Designing a minibinder against an ArsR-type helix-turn-helix protein

The target was an HTH arsR-type domain-containing protein from Sulfuriferula, possibly one domain of it: MMDSSTLFTVLADTTRRQLLTHLLQHGESCVCELYATLDMSQPKVSRHLAILREAELVSTRRSGTWVHYRINPALPDWTQVTLAQMATAMALEASACGSDTNNACCAA

The starting binder had 81 residues: HIIKKIIIKKKIKIVTNDIIINTNFIKAYEDEIKELEEGDEDDEYTEEEIEKKKAAYIKGKERNTKRLARRKELLEELKNQ

The two are predicted to dock like this:
């Protein structure tokens, strides 16, 4: 069972929040799309995905020849709601910064 | 007056994003139910475990469907302000 300490420890990392937000907004993504979404090396992205999978926040499934990631539908409802609210907040922040400009306007 | 429009516009964006995510959870439940019904791959589960998982996914779909309906109603209320 997912506990709150594990969830928020995983969510403390910005990259993992970005990955989860992408999956929540797109439902399911192939690993190649996840690599393209982030400005970091594929090994680093893969390490974060492994952390998410080990925490059971995401699952993998076969879709033909490709590995796909999605939010684990077996998560408790409170966790699903928490992730959805986080993803909505992050999507609105990215929309405000990601118009026709790069990420420079998102610097705190 | 203009400040109220800005606040409502932001609430509309929030609820719209919630609807997208809610819809994706419903799709995920539908996909999982379909995969369990097909059962043609390296199944790790007994038939009883499959039916329990399927029942749980159906409940999750129903819960999210009700949530989606509430969110769509809220969106229409916000648009009418």

The site combined target helix residues (including L24, Q25, D77, Q80, A84, T88 and L92), strand residues R61 and R70, and loop residues such as P73 and A74. The binder's first helix ran across it, while Y57, R63 and R67 reached it from the second. All structures and outcomes here came from computer prediction, not from experiment. Each mutant was built on the running best and compared with it.

1. Y29H/R63E/R67M was predicted to bind far more weakly, and no reliable complex emerged. Binder Y29 had hydrogen-bonded to target Q80 and the P73 backbone, while both arginines had formed salt bridges with target D77. Putting an acid near that aspartate may have contributed, but the three replacements could not be separated.

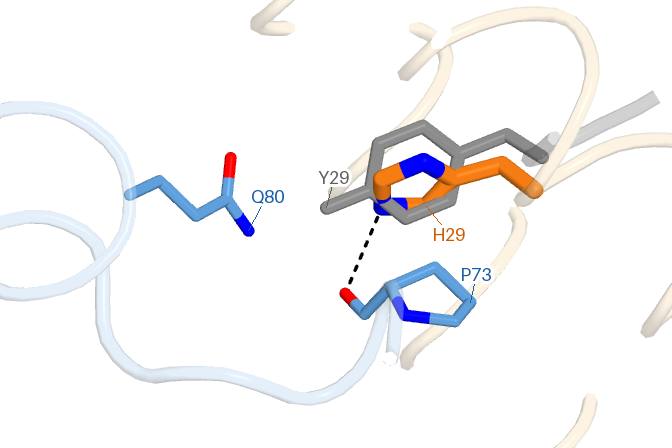
Y29H beside target P73 and Q80, with the old side chain gray, the new one orange and target residues blue. These views use one predicted model apiece and draw its polar contacts as dashes; the text counts only contacts that most of the models share.

2. I21T/N24S/R63E was expected to hurt greatly, leaving the binder's placement uncertain. Binder I21 had packed against target L24 and A84, and binder N24 had hydrogen-bonded to the backbone of target L24 and Q25. The smaller side chains may have fallen short, and the charge facing target D77 was again reversed.

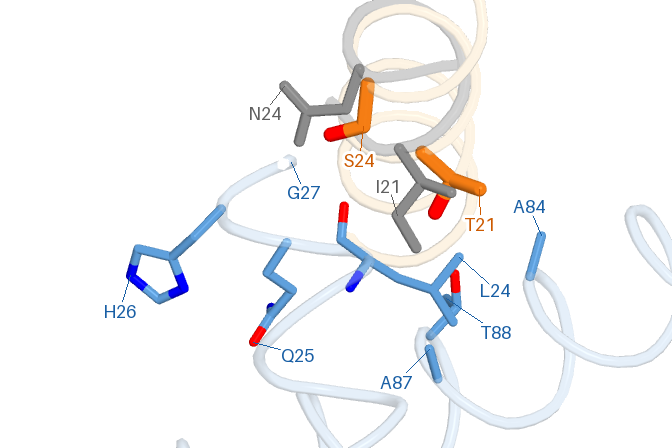
N24S and I21T overlaid on the earlier pose, near target L24, Q25, G27 and A84.

3. I20H/N24A was much less likely to bind, by the model, which could not dock it convincingly. Binder I20 had rested on target Q25. Alanine at 24 had no amide for the backbone hydrogen bonds, a plausible cost, though histidine may have shared the blame.

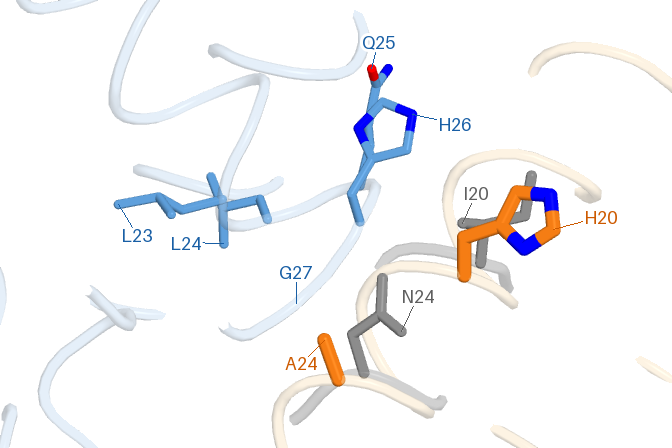
N24A and I20H near target L24, Q25 and G27.

4. N24D/E41R/R67A was expected to be a far weaker binder, with no dependable pose. Binder E41 lay in a loop without lasting target contact. Aspartate kept the shape of binder N24 but could not donate its hydrogen bonds, and alanine at 67 could not pair with target D77.

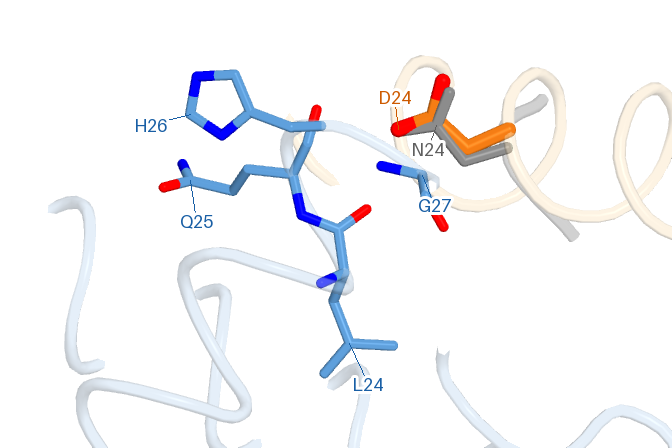
N24D overlaid on the earlier pose, near target L24, Q25 and G27.

5. F25N/D31R/R63L was predicted to bind much more weakly, and its orientation was unresolved. Binder F25 had packed against target L24, I71 and Q80. Binder D31 had sat near the like-charged target E28 but paired with target R70, so arginine there risked exchanging one repulsion for another. Leucine at 63 removed a partner for target D77.

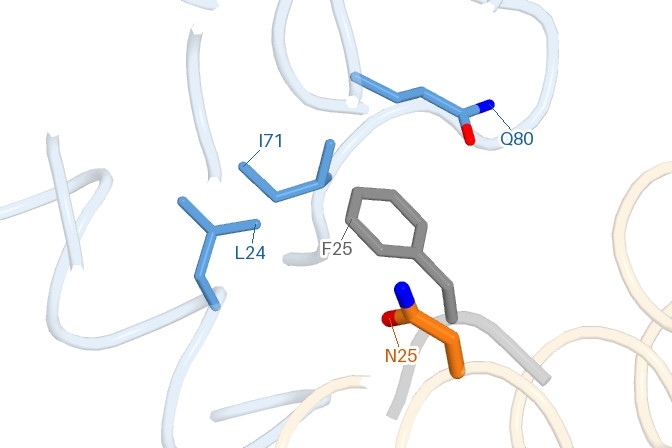
F25N overlaid on the earlier pose, near target L24, I71 and Q80.

6. K13N/K27M/R67L was expected to hurt badly and gave no trustworthy complex. Binder K13 had leaned on target L92, whereas binder K27 had no regular contact. The likelier costs were the shorter side chain at 13 and the missing charge facing target D77.

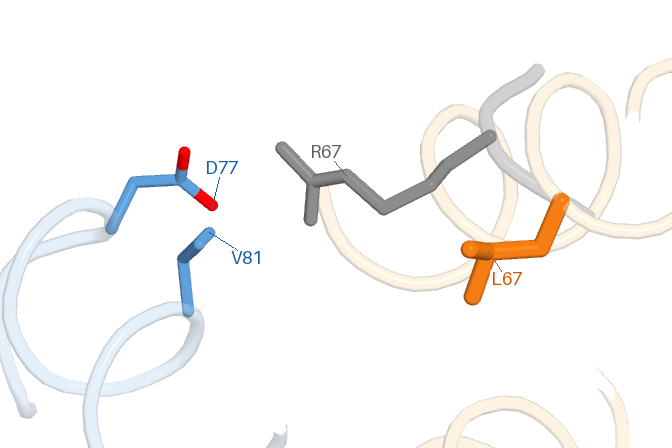
R67L overlaid on the earlier pose, near target D77 and V81.

7. R67V alone was predicted to bind more weakly. The salt bridge to target D77 disappeared, and valine found no lasting contact. This suggested that a long, positive side chain suited binder position 67.

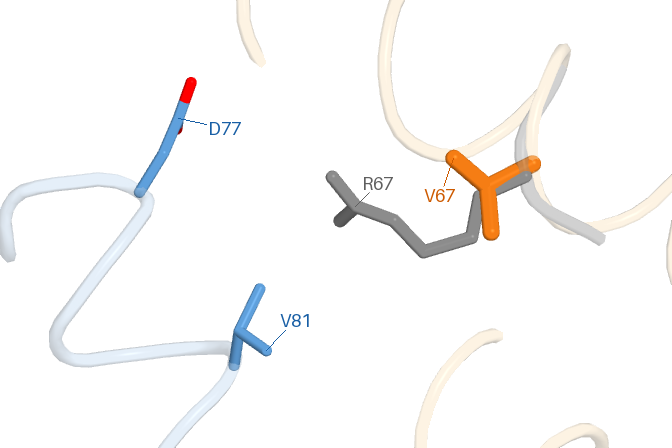
R67V near target D77 and V81.

8. Y29K was expected to help and became the running best. Lysine still packed on target P73 and hydrogen-bonded to target Q80, but gave up tyrosine's backbone bond. Binder N64 gained a bond to Q80, while the bond from binder D18 to target T88 and the salt bridge from binder R67 dropped out. This mixed exchange did not clearly explain the gain.

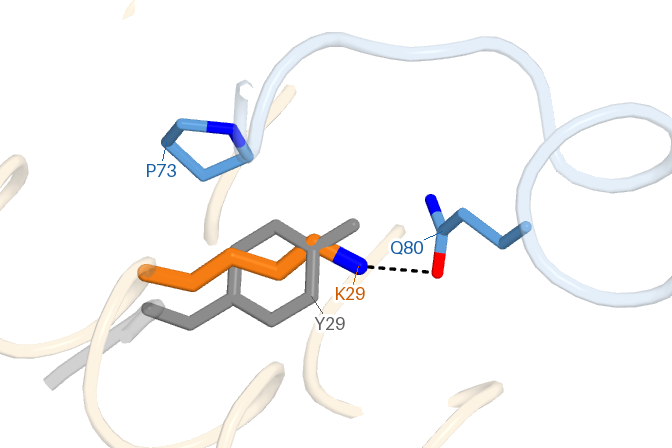
Y29K near target P73 and Q80.

9. F25D/E32I/E35D was far less likely to bind, by the model, and could not be placed reliably. It put a charge where binder F25 had packed against target L24 and I71. It also removed the acid at 32 that paired with target R70 and shortened the one at 35 that paired with target R61.

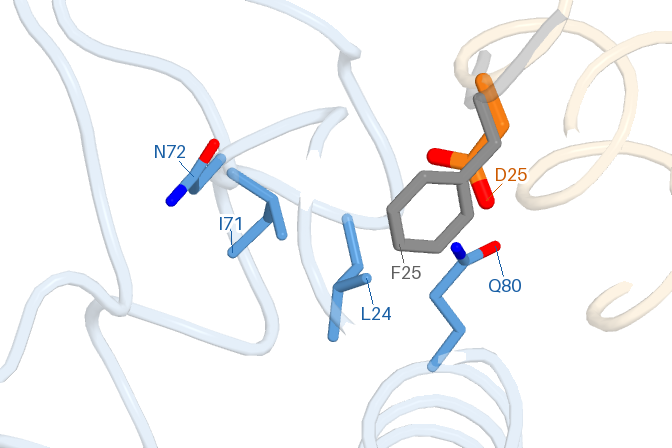
F25D overlaid on the earlier pose, near target L24, I71 and Q80.

10. A28L/E32Y/R63H was expected to be a much weaker binder. Leucine added packing on target I71, and tyrosine stayed on target P73 while binder E35 took over the salt bridge to target R70. Histidine lost target D77, and binder N24, K29 and N64 each lost a contact. The added bulk may have shifted the helix.

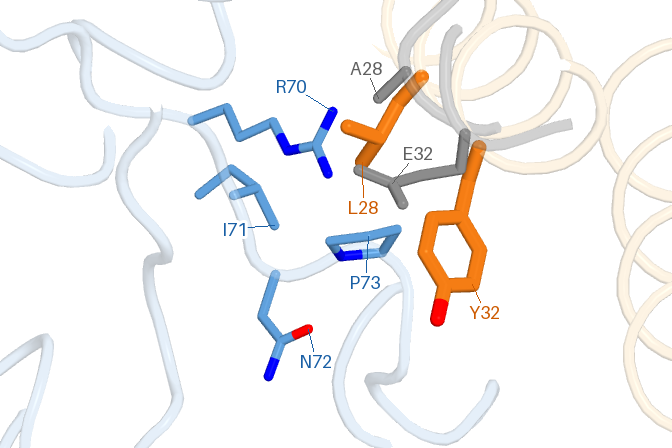
A28L and E32Y near target R70, I71 and P73.

11. D40K/T65E was predicted to bind more tightly, and both replacements were kept. Neither binder position, one in a loop and one in the second helix, touched the target consistently before or after. The contacts offered no explanation.

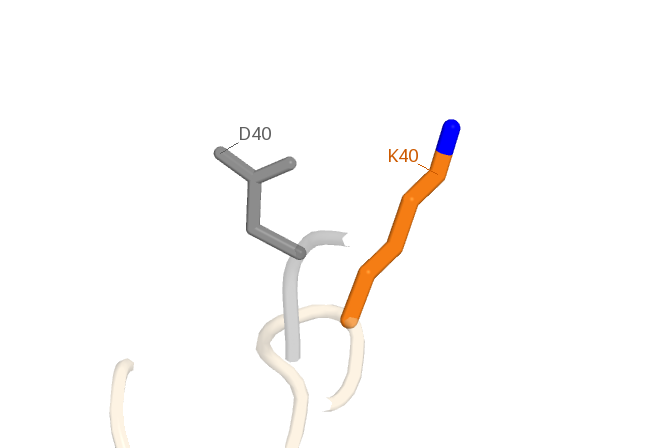
D40K, with no target residue close enough to be drawn.

12. N17T/D18Q/E32A was more likely to bind, by the model, and became the running best. Binder position 17 traded hydrogen bonds to target Q25 and T88 for packing on T88, and Q18 only grazed the target. Alanine at 32 stayed on target P73 as binder E35 picked up target R70, while binder K10 and A28 lost packing. The salt bridge from 32 was thus dispensable here, though no single replacement could be credited.

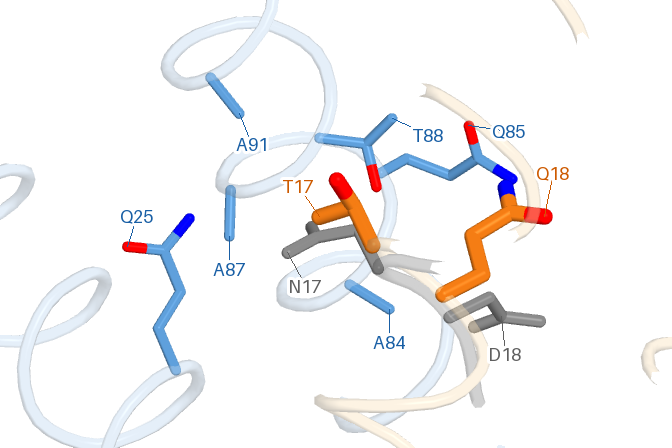
N17T and D18Q near target Q25, A84, Q85 and T88.

13. K29Y/Y57A/R63S was expected to hurt severely. Tyrosine at 29 regained its bond to the target P73 backbone, but alanine at 57 lost the packing on target P73 and A74, and serine at 63 scarcely reached target D77. Losing these second-helix contacts probably added to the cost of undoing Y29K.

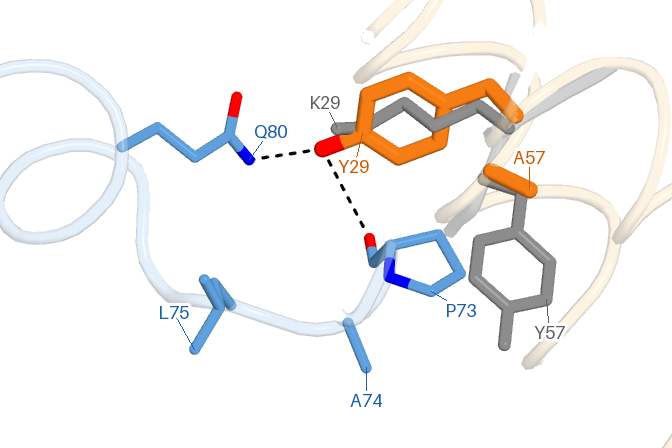
K29Y and Y57A near target P73, A74 and Q80.

14. K29F was expected to be a weaker binder. The ring packed against target P73 and Q80 but could not hydrogen-bond to Q80, and binder N64 lost its bond there too. Packing alone apparently did not replace lysine's charged tip.

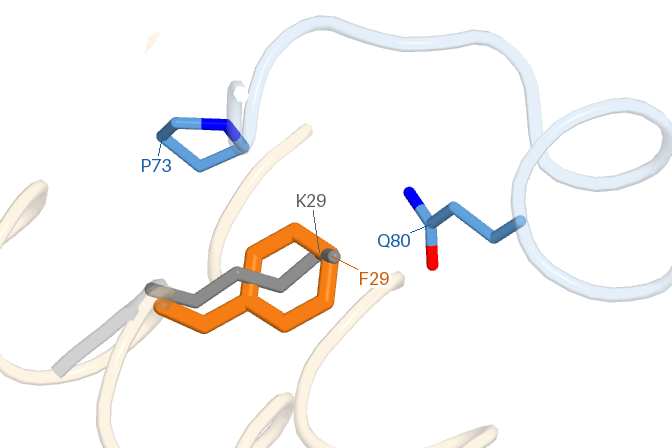
K29F near target P73 and Q80.

15. Q18F/K29R/E35Q was predicted to bind far more weakly. Phenylalanine packed on target A84, and arginine swapped target Q80 for the P73 and L75 backbone and a salt bridge with D77. Glutamine at 35 lost the salt bridge to target R70. That loss may have mattered especially because binder position 32 no longer carried an acid.

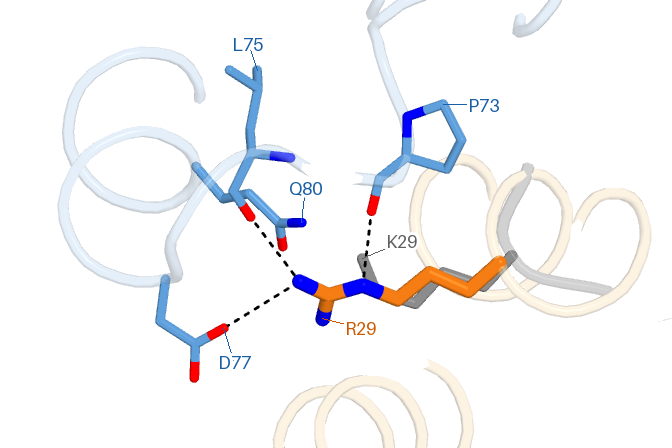
K29R near target P73, L75, D77 and Q80.

16. K10I/F25T/D43I was expected to be a stronger binder and was carried forward. Binder position 10 still only brushed target L92, and 43 stayed off the interface. Threonine at 25 gave up packing on target L24 and I71 but hydrogen-bonded to target Q80, as binder K29 and N64 let go of it. The ring was therefore not essential, although threonine's own contribution was not isolated.

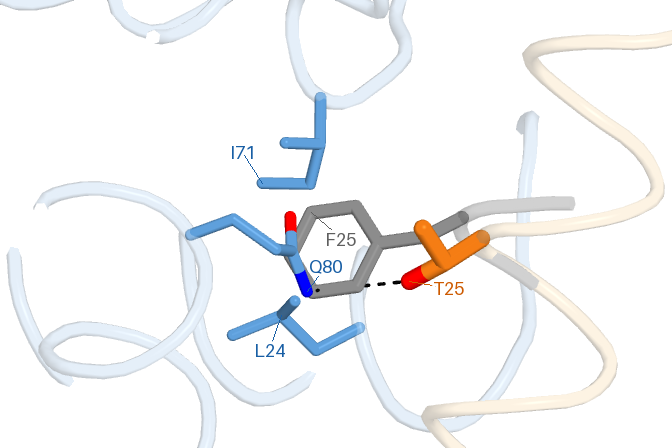
F25T near target L24, I71 and Q80.

17. I21H was less likely to bind, by the model. Histidine kept target L24 but exchanged A84 for Q25 and A87, and binder T25 lost its bond to target Q80. A polar ring seemed to fit this nonpolar patch less well than isoleucine.

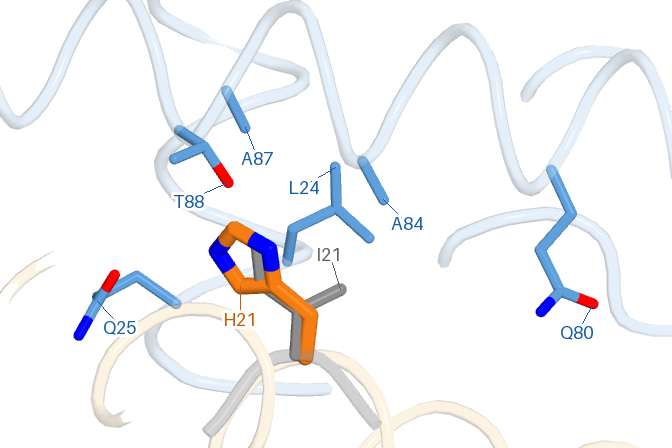
I21H near target L24, Q25, Q80, A84 and A87.

The overall best was mutant 16, which carried K10I/N17T/D18Q/F25T/Y29K/E32A/D40K/D43I/T65E. It had a confidently modelled interface and was predicted to bind far more tightly than the start.

Its sequence was: HIIKKIIIKIKIKIVTTQIIINTNTIKAKEDAIKELEEGKEDIEYTEEEIEKKKAAYIKGKERNEKRLARRKELLEELKNQ

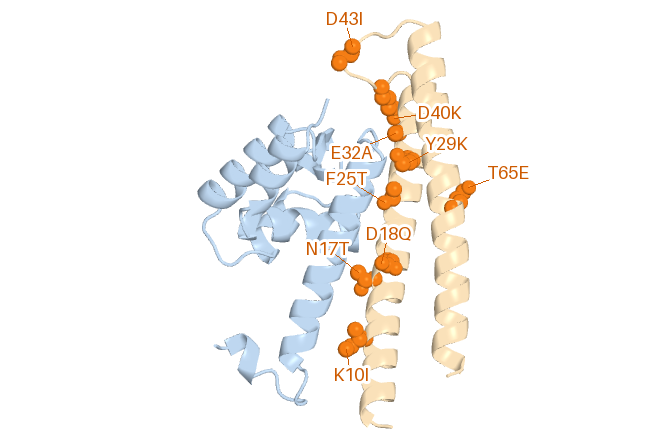
The final complex, with the target pale blue, the binder pale orange and side chains that differ from the start as orange spheres.

Overall, the predictions favored a first helix with nonpolar contacts at one end and polar ones further along. Binder K13, I14 and T17 covered target T88 and L92, I21 fitted against target L24 and A84, and the amide of N24 met the target backbone. Binder T25 bonded to target Q80, K29 to the target P73 backbone, and the acidic E35 paired with target R61 and R70. From the second helix, Y57 covered target P73 and A74, while R63 and R67 both paired with target D77 in the final model.

Single replacements gave the clearest guidance: the predictions favored isoleucine over histidine at binder position 21, lysine over tyrosine or phenylalanine at 29, and arginine over valine at 67. Combined replacements suggested, less firmly, keeping alanine at 28 and 32 and avoiding the loss of N24, Y57, R63 or the glutamate at 35.